Scientist: The starting design is an antibody Fv against DNA polymerase III subunit chi. How does it sit?

Target: MTRIDFHLNVSDHLLYTCRLIRKAYGSGLKIVCYSTRPEVLENLDKLLWTFSEEDFLPHVLSGHPGVADTPIVLTDKADDISHYDLLINLDEQWPPFFARFERLVEIVGTDESNKALARQRYKFYKERGYPLNTFDRATA

Starting design: VH: QVQLKQSDAELVKPGASVKISCKASGYTYERTIFHWVKQKPEQGLDWIGYILAARNITKYNEKFKDKVTLTADKSSSTASMHLNSLTSEDSAVYFCKRTQGKLQYWGQGTTLTVSS VL: DILMTQSHKFMSTSVGDRVSITCKASQDIENDLAWYQQKPGRSPKVLIYSASNRYTGVPDRFTGSGSGTDFTLTISNVQSEDLTDYFCQQKYDPPYTFGVGTKLELK

A model of the two together, with the target as the first chain:
């Protein structure tokens, strides 16, 4: 059953996500990052190329012919993705395919609208009996 | 082995613009990044920004965002920093640094003097 | 911005000694820290990347250690050419800030 972690009070979602991907990739995991907002995926793609020069993090957007062979995939849908280790949600809605994954990470910002939507997702998972953990990242 | 050669020292008047270039002797790869660093004589190093040359992705230190524009030309393996509206506060030595993964190479520095 | 503090601007040592230069980050930067050496009139030279990894060609007497907020560059068996300036830089969160430097001098 998917284990779901909420990371609370994150001030820079995309840079935090890059660091989380770096840690997970270094542990041998295959990662999927989900958002329905194309600018989120484009900006994450740019940051993954540049945020850590010493670490090579191979990644592609979904639809790329190399998706099956690439450990890090950025996507707005489930199609043609065989990765099941770690899903990172960057969207305001839960990813409809999250239950395929061993782990789901929810990243929650500091503003009230983001927190309010995150509470709705937390309740949704809790009502369905998923194991939930929270980690307060109180950032500047 | 990659070498970086920066353009010659510049003496310019306040209000002018200047272009400092940084030419690499090697091929520009997908992950080749050029960083720019400012150093005034009595102080440490101040990071200006970078450009990922293959994709034209830039990042600027906010304190230089309105002063500096970074460009790169893959065909000539040259990164350039354009400084506008020069004042005496812009007088410094400017370094470029080329990185490719864990490898890094520094240019020799370019002295900019802004004097009326 | 992440503040990088090198508490000693100057440190005195003798050839053959062991010296440790410190750098403290204003927040947790994991191991995203580099150490540089700079001689007068020259460009910086990387010594250590990722807090503890020695750059290619750097002598074994240079050792980087630490993680999180507290970092140390240790020079064992100091040589006369080591009597120069040392800077740390965090590479965790832009702007990628430097410490103000530590000048290593002959005692």
């Amino acid at each position: 059953m998917t284990r779901i972690d909420f990371h609370l009070n994150v001030s820079d979602h995309l840079l935090y996500t890059c660091r989380l991907i770096r840690k997970a990739y270094g542990s041998g995991l295959k990662i999927v990052c989900y958002s329905t907002r194309p600018e989120v995926l484009e900006n994450l793609d740019k940051l993954l190329w540049t945020f850590s020069e010493e670490d090579f993090l191979p990644h592609v957007l979904s639809g790329h012919p190399g998706v099956a062979d690439t450990p890090i995939v950025l996507t707005d849908k489930a199609d043609d993705i065989s990765h099941y280790d770690l899903l990172i949600n960057l969207d305001e809605q839960w990813p409809p395919f999250f239950a395929r994954f061993e782990r789901l990470v929810e990243i929650v910002g500091t503003d009230e609208s983001n927190k309010a939507l995150a509470r709705q997702r937390y309740k949704f998972y809790k009502e369905r009996g998923y194991p939930l953990n929270t980690f307060d990242r109180a950032t500047a | 082995q990659v070498q970086l050669k920066q353009s010659d020292a510049e003496l310019v008047k306040p209000g002018a613009s200047v272009k400092i270039s940084c030419k690499a002797s090697g091929y520009t790869y997908e992950r080749t990044i050029f960083h720019w660093v400012k150093q005034k004589p009595e102080q440490g190093l101040d990071w200006i920004g970078y450009i990922l040359a293959a994709r034209n992705i830039t990042k600027y230190n906010e304190k230089f965002k309105d002063k500096v524009t970074l460009t790169a030309d893959k065909s000539s393996s040259t990164a350039s920093m354009h400084l506008n509206s020069l004042t005496s506060e812009d007088s410094a030595v400017y370094f470029c640094k080329r990185t490719q993964g864990k490898l890094q190479y520094w240019g020799q520095g370019t002295t900019l003097t802004v004097s009326s | 911005d992440i503040l990088m503090t090198q508490s000693h601007k100057f440190m005195s040592t003798s050839v053959g000694d062991r010296v440790s230069i410190t750098c403290k980050a204003s927040q947790d930067i994991e191991n995203d820290l580099a150490w540089y050496q700079q001689k007068p009139g020259r460009s910086p030279k990387v010594l250590i990347y990722s807090a503890s990894n020695r750059y290619t060609g750097v002598p074994d007497r240079f050792t980087g250690s630490g993680s999180g907020t507290d970092f140390t560059l240790t020079i064992s068996n100091v040589q006369s050419e080591d009597l120069t300036d040392y800077f740390c830089q965090q590479k965790y969160d832009p702007p990628y800030t430097f410490g103000v430097g530590t000048k290593l001098e002959l005692k």

Colleague: Everything said here about structures and binding is computed, not measured. Numbering is sequential along each chain; binder residues are labelled heavy or light, and the rest are the target's. The heavy chain covers helical K46, W49 and T50. Both chains meet an acidic loop containing E53 and E54, and the light chain reaches R19 and R22 on another helix.

Scientist: The first step is heavy H35K/K102H. Heavy H35 hydrogen-bonds to E53, and heavy K102 rests against E54. What happens?

Colleague: It underperforms in silico. The new lysine bonds to the backbone of E53 and the histidine to E54, but the pose shifts. Lost contacts with W49 and T50 may outweigh the gains.

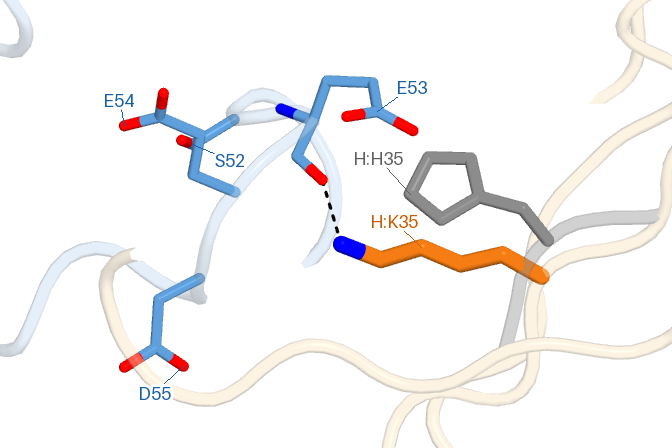
Heavy H35K (old binder overlaid on the new pose) near target S52 through D55, with old side chains gray, new ones orange and target residues blue. Here and below, any dashes link polar atoms that lie close in one sampled model; only those that persist from model to model count as bonds in the text.

Scientist: And light Y96R, where the tyrosine grazes F51?

Colleague: Predicted affinity is essentially unchanged, so the tyrosine stays. Arginine forms a salt bridge with E53 and bonds to the backbone of T50 and F51, while heavy H35 stops packing on E53. The changes may cancel.

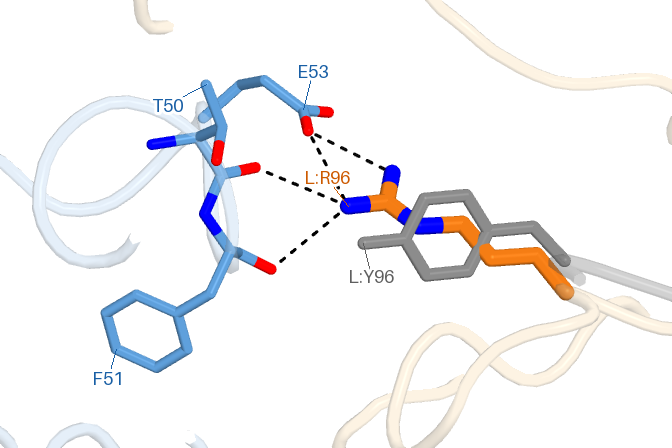
Light Y96R beside target T50, F51 and E53.

Scientist: Next is heavy R31W/light Y92W. The arginine lies against W49 and F56 and bonds to the backbone of E53 and D55; the tyrosine packs and hydrogen-bonds with R19.

Colleague: That is expected to reduce affinity sharply. No reliable pose emerges. Tryptophan may be a poor substitute for either residue's hydrogen bonding, but the two effects can't be separated.

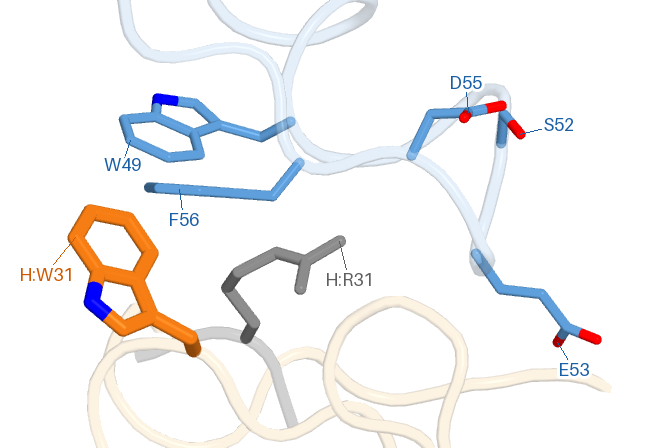
Heavy R31W with target W49, S52, E53, D55 and F56.

Scientist: What about heavy L52I/light D93W? The leucine touches W49 and T50, and the aspartate pairs with R19.

Colleague: It underperforms badly in silico, with no dependable placement. Isoleucine branches closer to the backbone, and tryptophan replaces charge with bulk; either could disturb the fit.

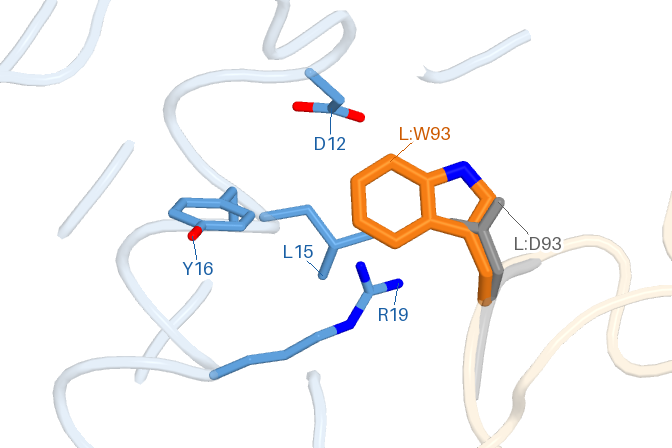
Light D93W, overlaid on the earlier pose, near target D12, L15, Y16 and R19.

Scientist: Light Y92G/Y96V replaces the tyrosines that hold R19 and brush F51. How does it fare?

Colleague: A large reduction in affinity is expected, and the pose is uncertain. Removing both rings probably leaves this CDR-L3 loop little surface to offer.

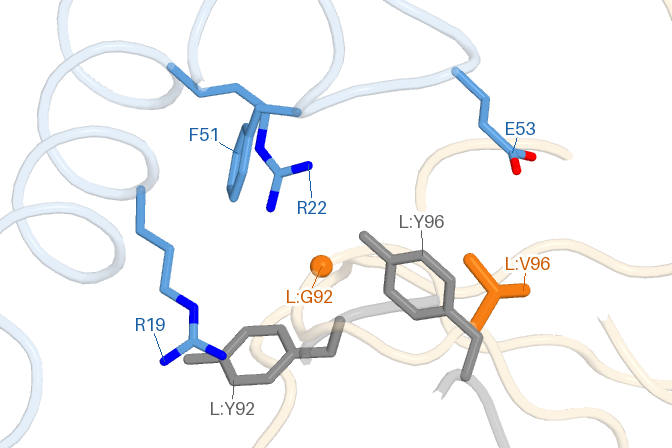
Light Y92G/Y96V with target R19, R22, F51 and E53.

Scientist: Then comes light Y49G/Y92M, changing the framework tyrosine against E54 and the tyrosine on R19.

Colleague: This underperforms the working design in silico. Glycine hardly reaches E54, and methionine packs on R19 without hydrogen bonds. New polar contacts to E53 and E54 apparently fail to compensate.

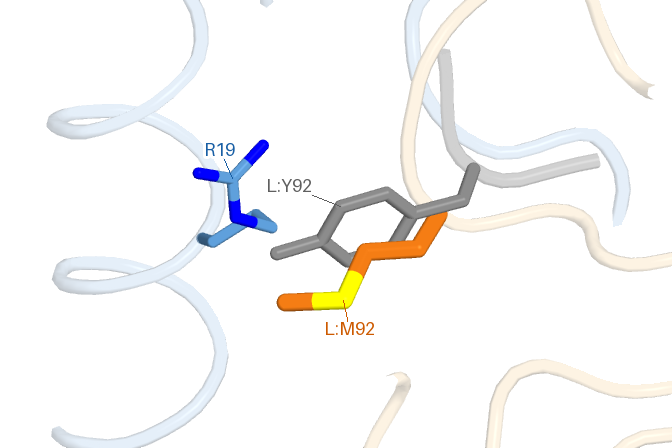
Light Y92M beside target R19.

Scientist: In heavy H35Y/T99S, both original residues touch and hydrogen-bond to E53. What is predicted?

Colleague: The pair is expected to enhance affinity and becomes the working design. Tyrosine packs on E53, and serine keeps both kinds of contact. Heavy K97 gains a salt bridge and heavy Q104 a hydrogen bond to E53, while light Y55 bonds to E54. Better partnering of these carboxylates may outweigh losing heavy K102's packing on E54 and light E30's bridge to R22.

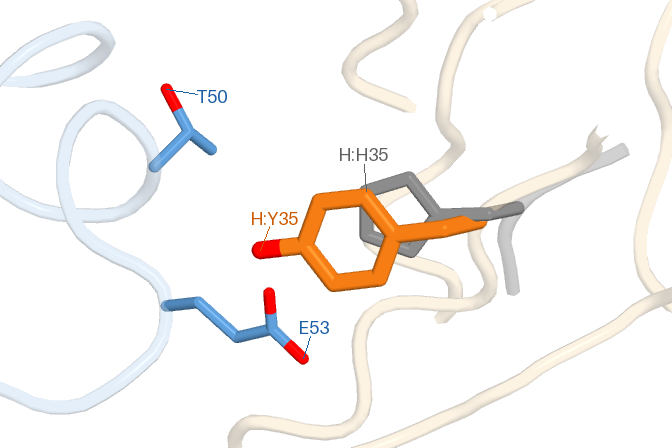
Heavy H35Y with target T50 and E53.

Scientist: From there, heavy R31I/light D32T? The arginine covers W49 and F56, and the aspartate pairs with R22.

Colleague: Affinity is expected to fall steeply, and no convincing pose is found. Each swap removes a charge complementary to the nearby target surface, which may explain it.

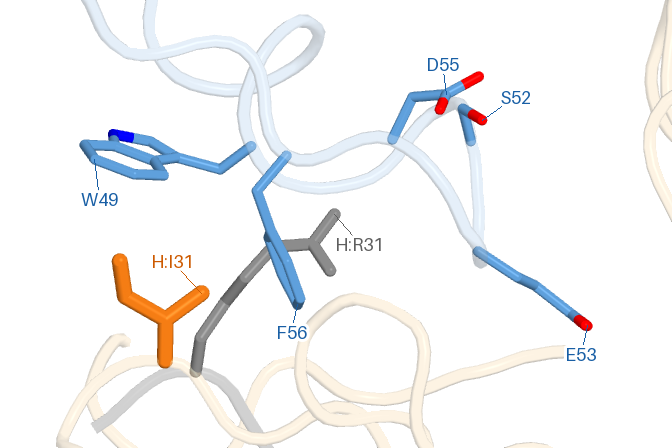
Heavy R31I near target W49, S52, E53, D55 and F56.

Scientist: And heavy F34Y/R55K? The phenylalanine has no steady target contact, while the arginine leans on W49.

Colleague: It outperforms the working design in silico, and both swaps carry forward. Tyrosine makes no steady contact either, and lysine still lies against W49. Heavy E30 now packs on W49, and heavy K102 returns to E54. The benefit may be indirect, through how the loops settle.

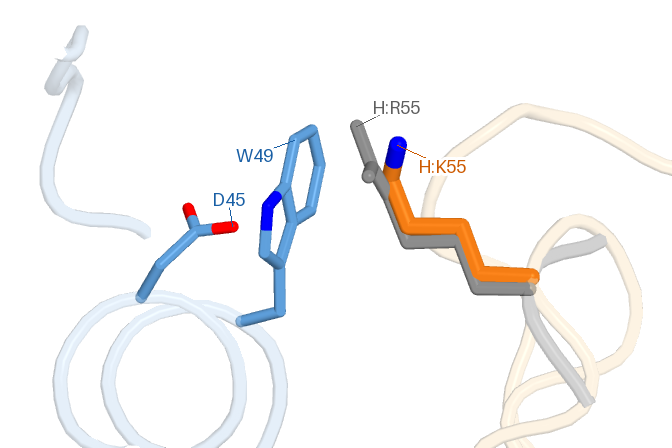
Heavy R55K beside target D45 and W49.

Scientist: Heavy K55L/light D93E alters that lysine on W49 and the aspartate paired with R19. What follows?

Colleague: It underperforms by a wide margin in silico. Leucine scarcely meets W49, and glutamate only skims L15 and R19. Heavy E30 and L52 lose their packing on W49, and heavy R31 on F56. The aromatic patch seems to suffer, and keeping the negative charge doesn't preserve the salt bridge.

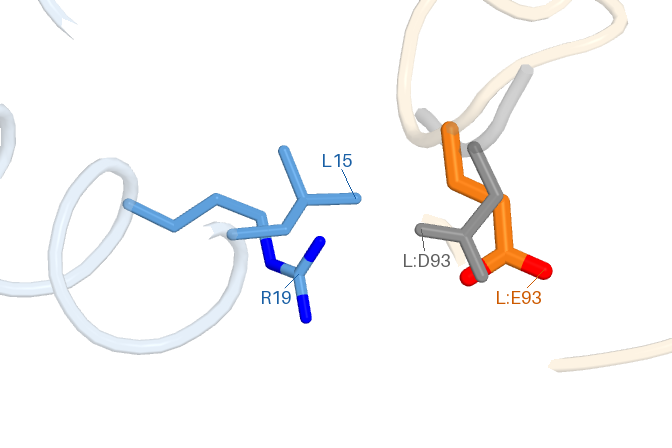
Light D93E with target L15 and R19.

Scientist: What of heavy Y35D/G101M? The tyrosine packs on E53, and the glycine is just within reach of E53 and E54.

Colleague: The prediction is for greatly reduced affinity. Methionine reaches F56, but aspartate puts a negative charge beside E53, and heavy K102 leaves E54. Repulsion is a likely cause, though methionine may contribute.

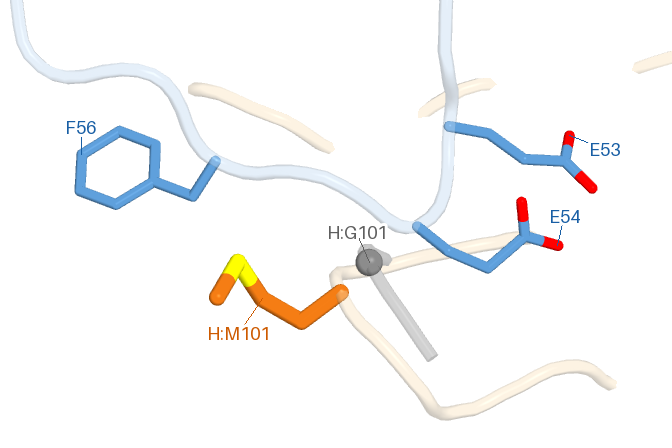
Heavy G101M with target E53, E54 and F56.

Scientist: And heavy G101N alone, at that same glycine by E53 and E54?

Colleague: This swap is expected to enhance affinity, so it joins the working design. Asparagine only brushes E53, E54 and F56. Meanwhile, heavy I33 leaves T50, and light D93 loses R19 and sits near the like-charged D12. These contacts don't explain the gain; asparagine might steady CDR-H3.

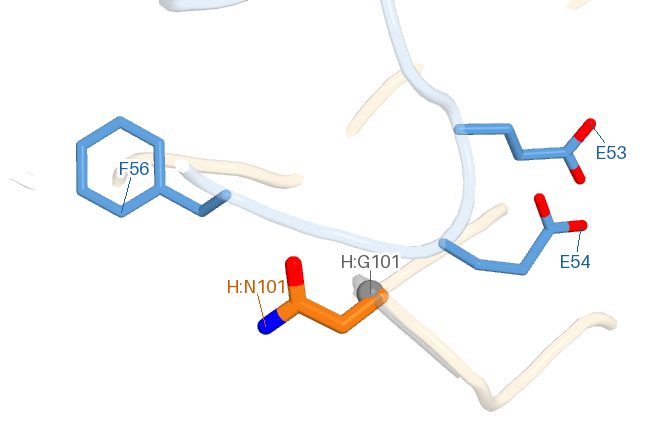
Heavy G101N beside target E53, E54 and F56.

Scientist: Heavy Y35H/N101G restores two starting residues, replacing the tyrosine on E53 and that lightly touching asparagine. What results?

Colleague: In silico, it underperforms heavily. Histidine regains its hydrogen bond to E53, and glycine grazes E53 and E54. However, bonds from heavy Q104 to E53 and heavy R31 to the W49 backbone disappear, as does a bridge from heavy K102 to D55. Tyrosine and asparagine may help position their neighbours.

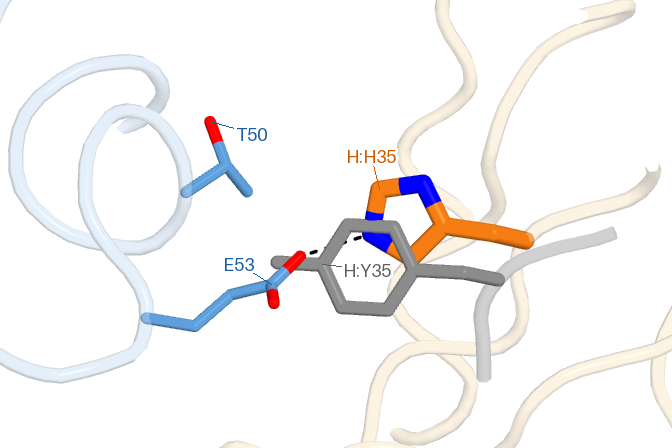
Heavy Y35H with target T50 and E53.

Scientist: How about heavy R31T/Y35I? The arginine now bonds to the backbone of W49, S52 and E53 and packs on W49 and F56; the tyrosine rests on E53.

Colleague: Much lower affinity is expected. Threonine keeps only the W49 packing, and isoleucine still touches E53, but the pose shifts. Heavy K97 and S99 lose their bonds to E53. The shorter side chains probably cannot support the same network.

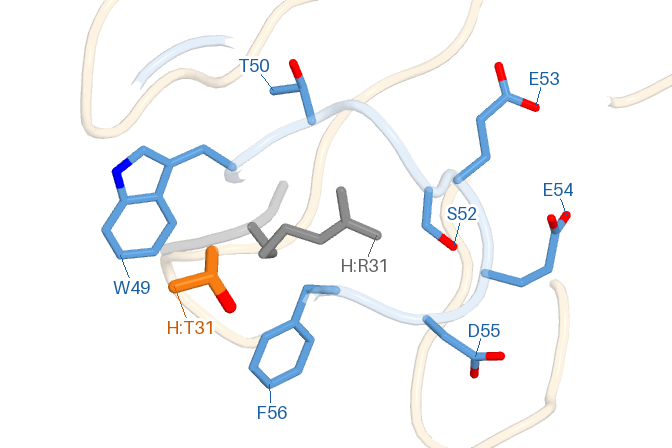
Heavy R31T near target W49, T50 and S52 through F56.

Scientist: Which design comes out best overall?

Colleague: The one carrying heavy F34Y/H35Y/R55K/T99S/G101N, with the light chain unchanged. It far outperforms the start in silico, and its interface is confidently predicted.

Final design: VH: QVQLKQSDAELVKPGASVKISCKASGYTYERTIYYWVKQKPEQGLDWIGYILAAKNITKYNEKFKDKVTLTADKSSSTASMHLNSLTSEDSAVYFCKRSQNKLQYWGQGTTLTVSS VL: DILMTQSHKFMSTSVGDRVSITCKASQDIENDLAWYQQKPGRSPKVLIYSASNRYTGVPDRFTGSGSGTDFTLTISNVQSEDLTDYFCQQKYDPPYTFGVGTKLELK

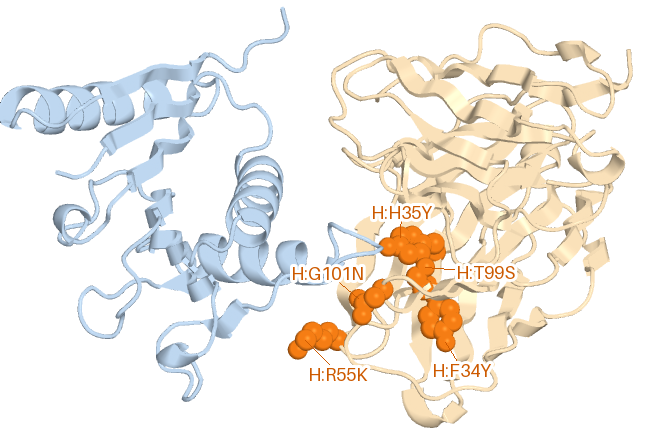
The whole final complex, with the target pale blue, the binder pale orange and side chains that differ from the start as orange spheres.

Scientist: So what does this target want from a binder?

Colleague: The predictions favor surrounding E53 with positive charges and hydrogen-bond donors: heavy K97, S99 and Q104 and light K91, with heavy Y35 packed alongside. Light Y49 and K91 and heavy K102 serve E54, and small, polar heavy N101 suits the loop's edge.

Around W49 and T50, they favor packing from heavy E30, Y50, L52 and K55, plus the long heavy R31, which also reaches F56 and the target backbone. R19 suits the hydrogen-bonding ring of light Y92, and R22 the acidic light E30 and D32. The bridge from light D93 to R19 appears dispensable.

They argue against an acid beside E53, against replacing heavy R31 or light Y92, and against shrinking heavy Y35, although all those warnings come from paired swaps. An extra salt bridge alone need not help, so judge each swap by what its neighbours keep as well.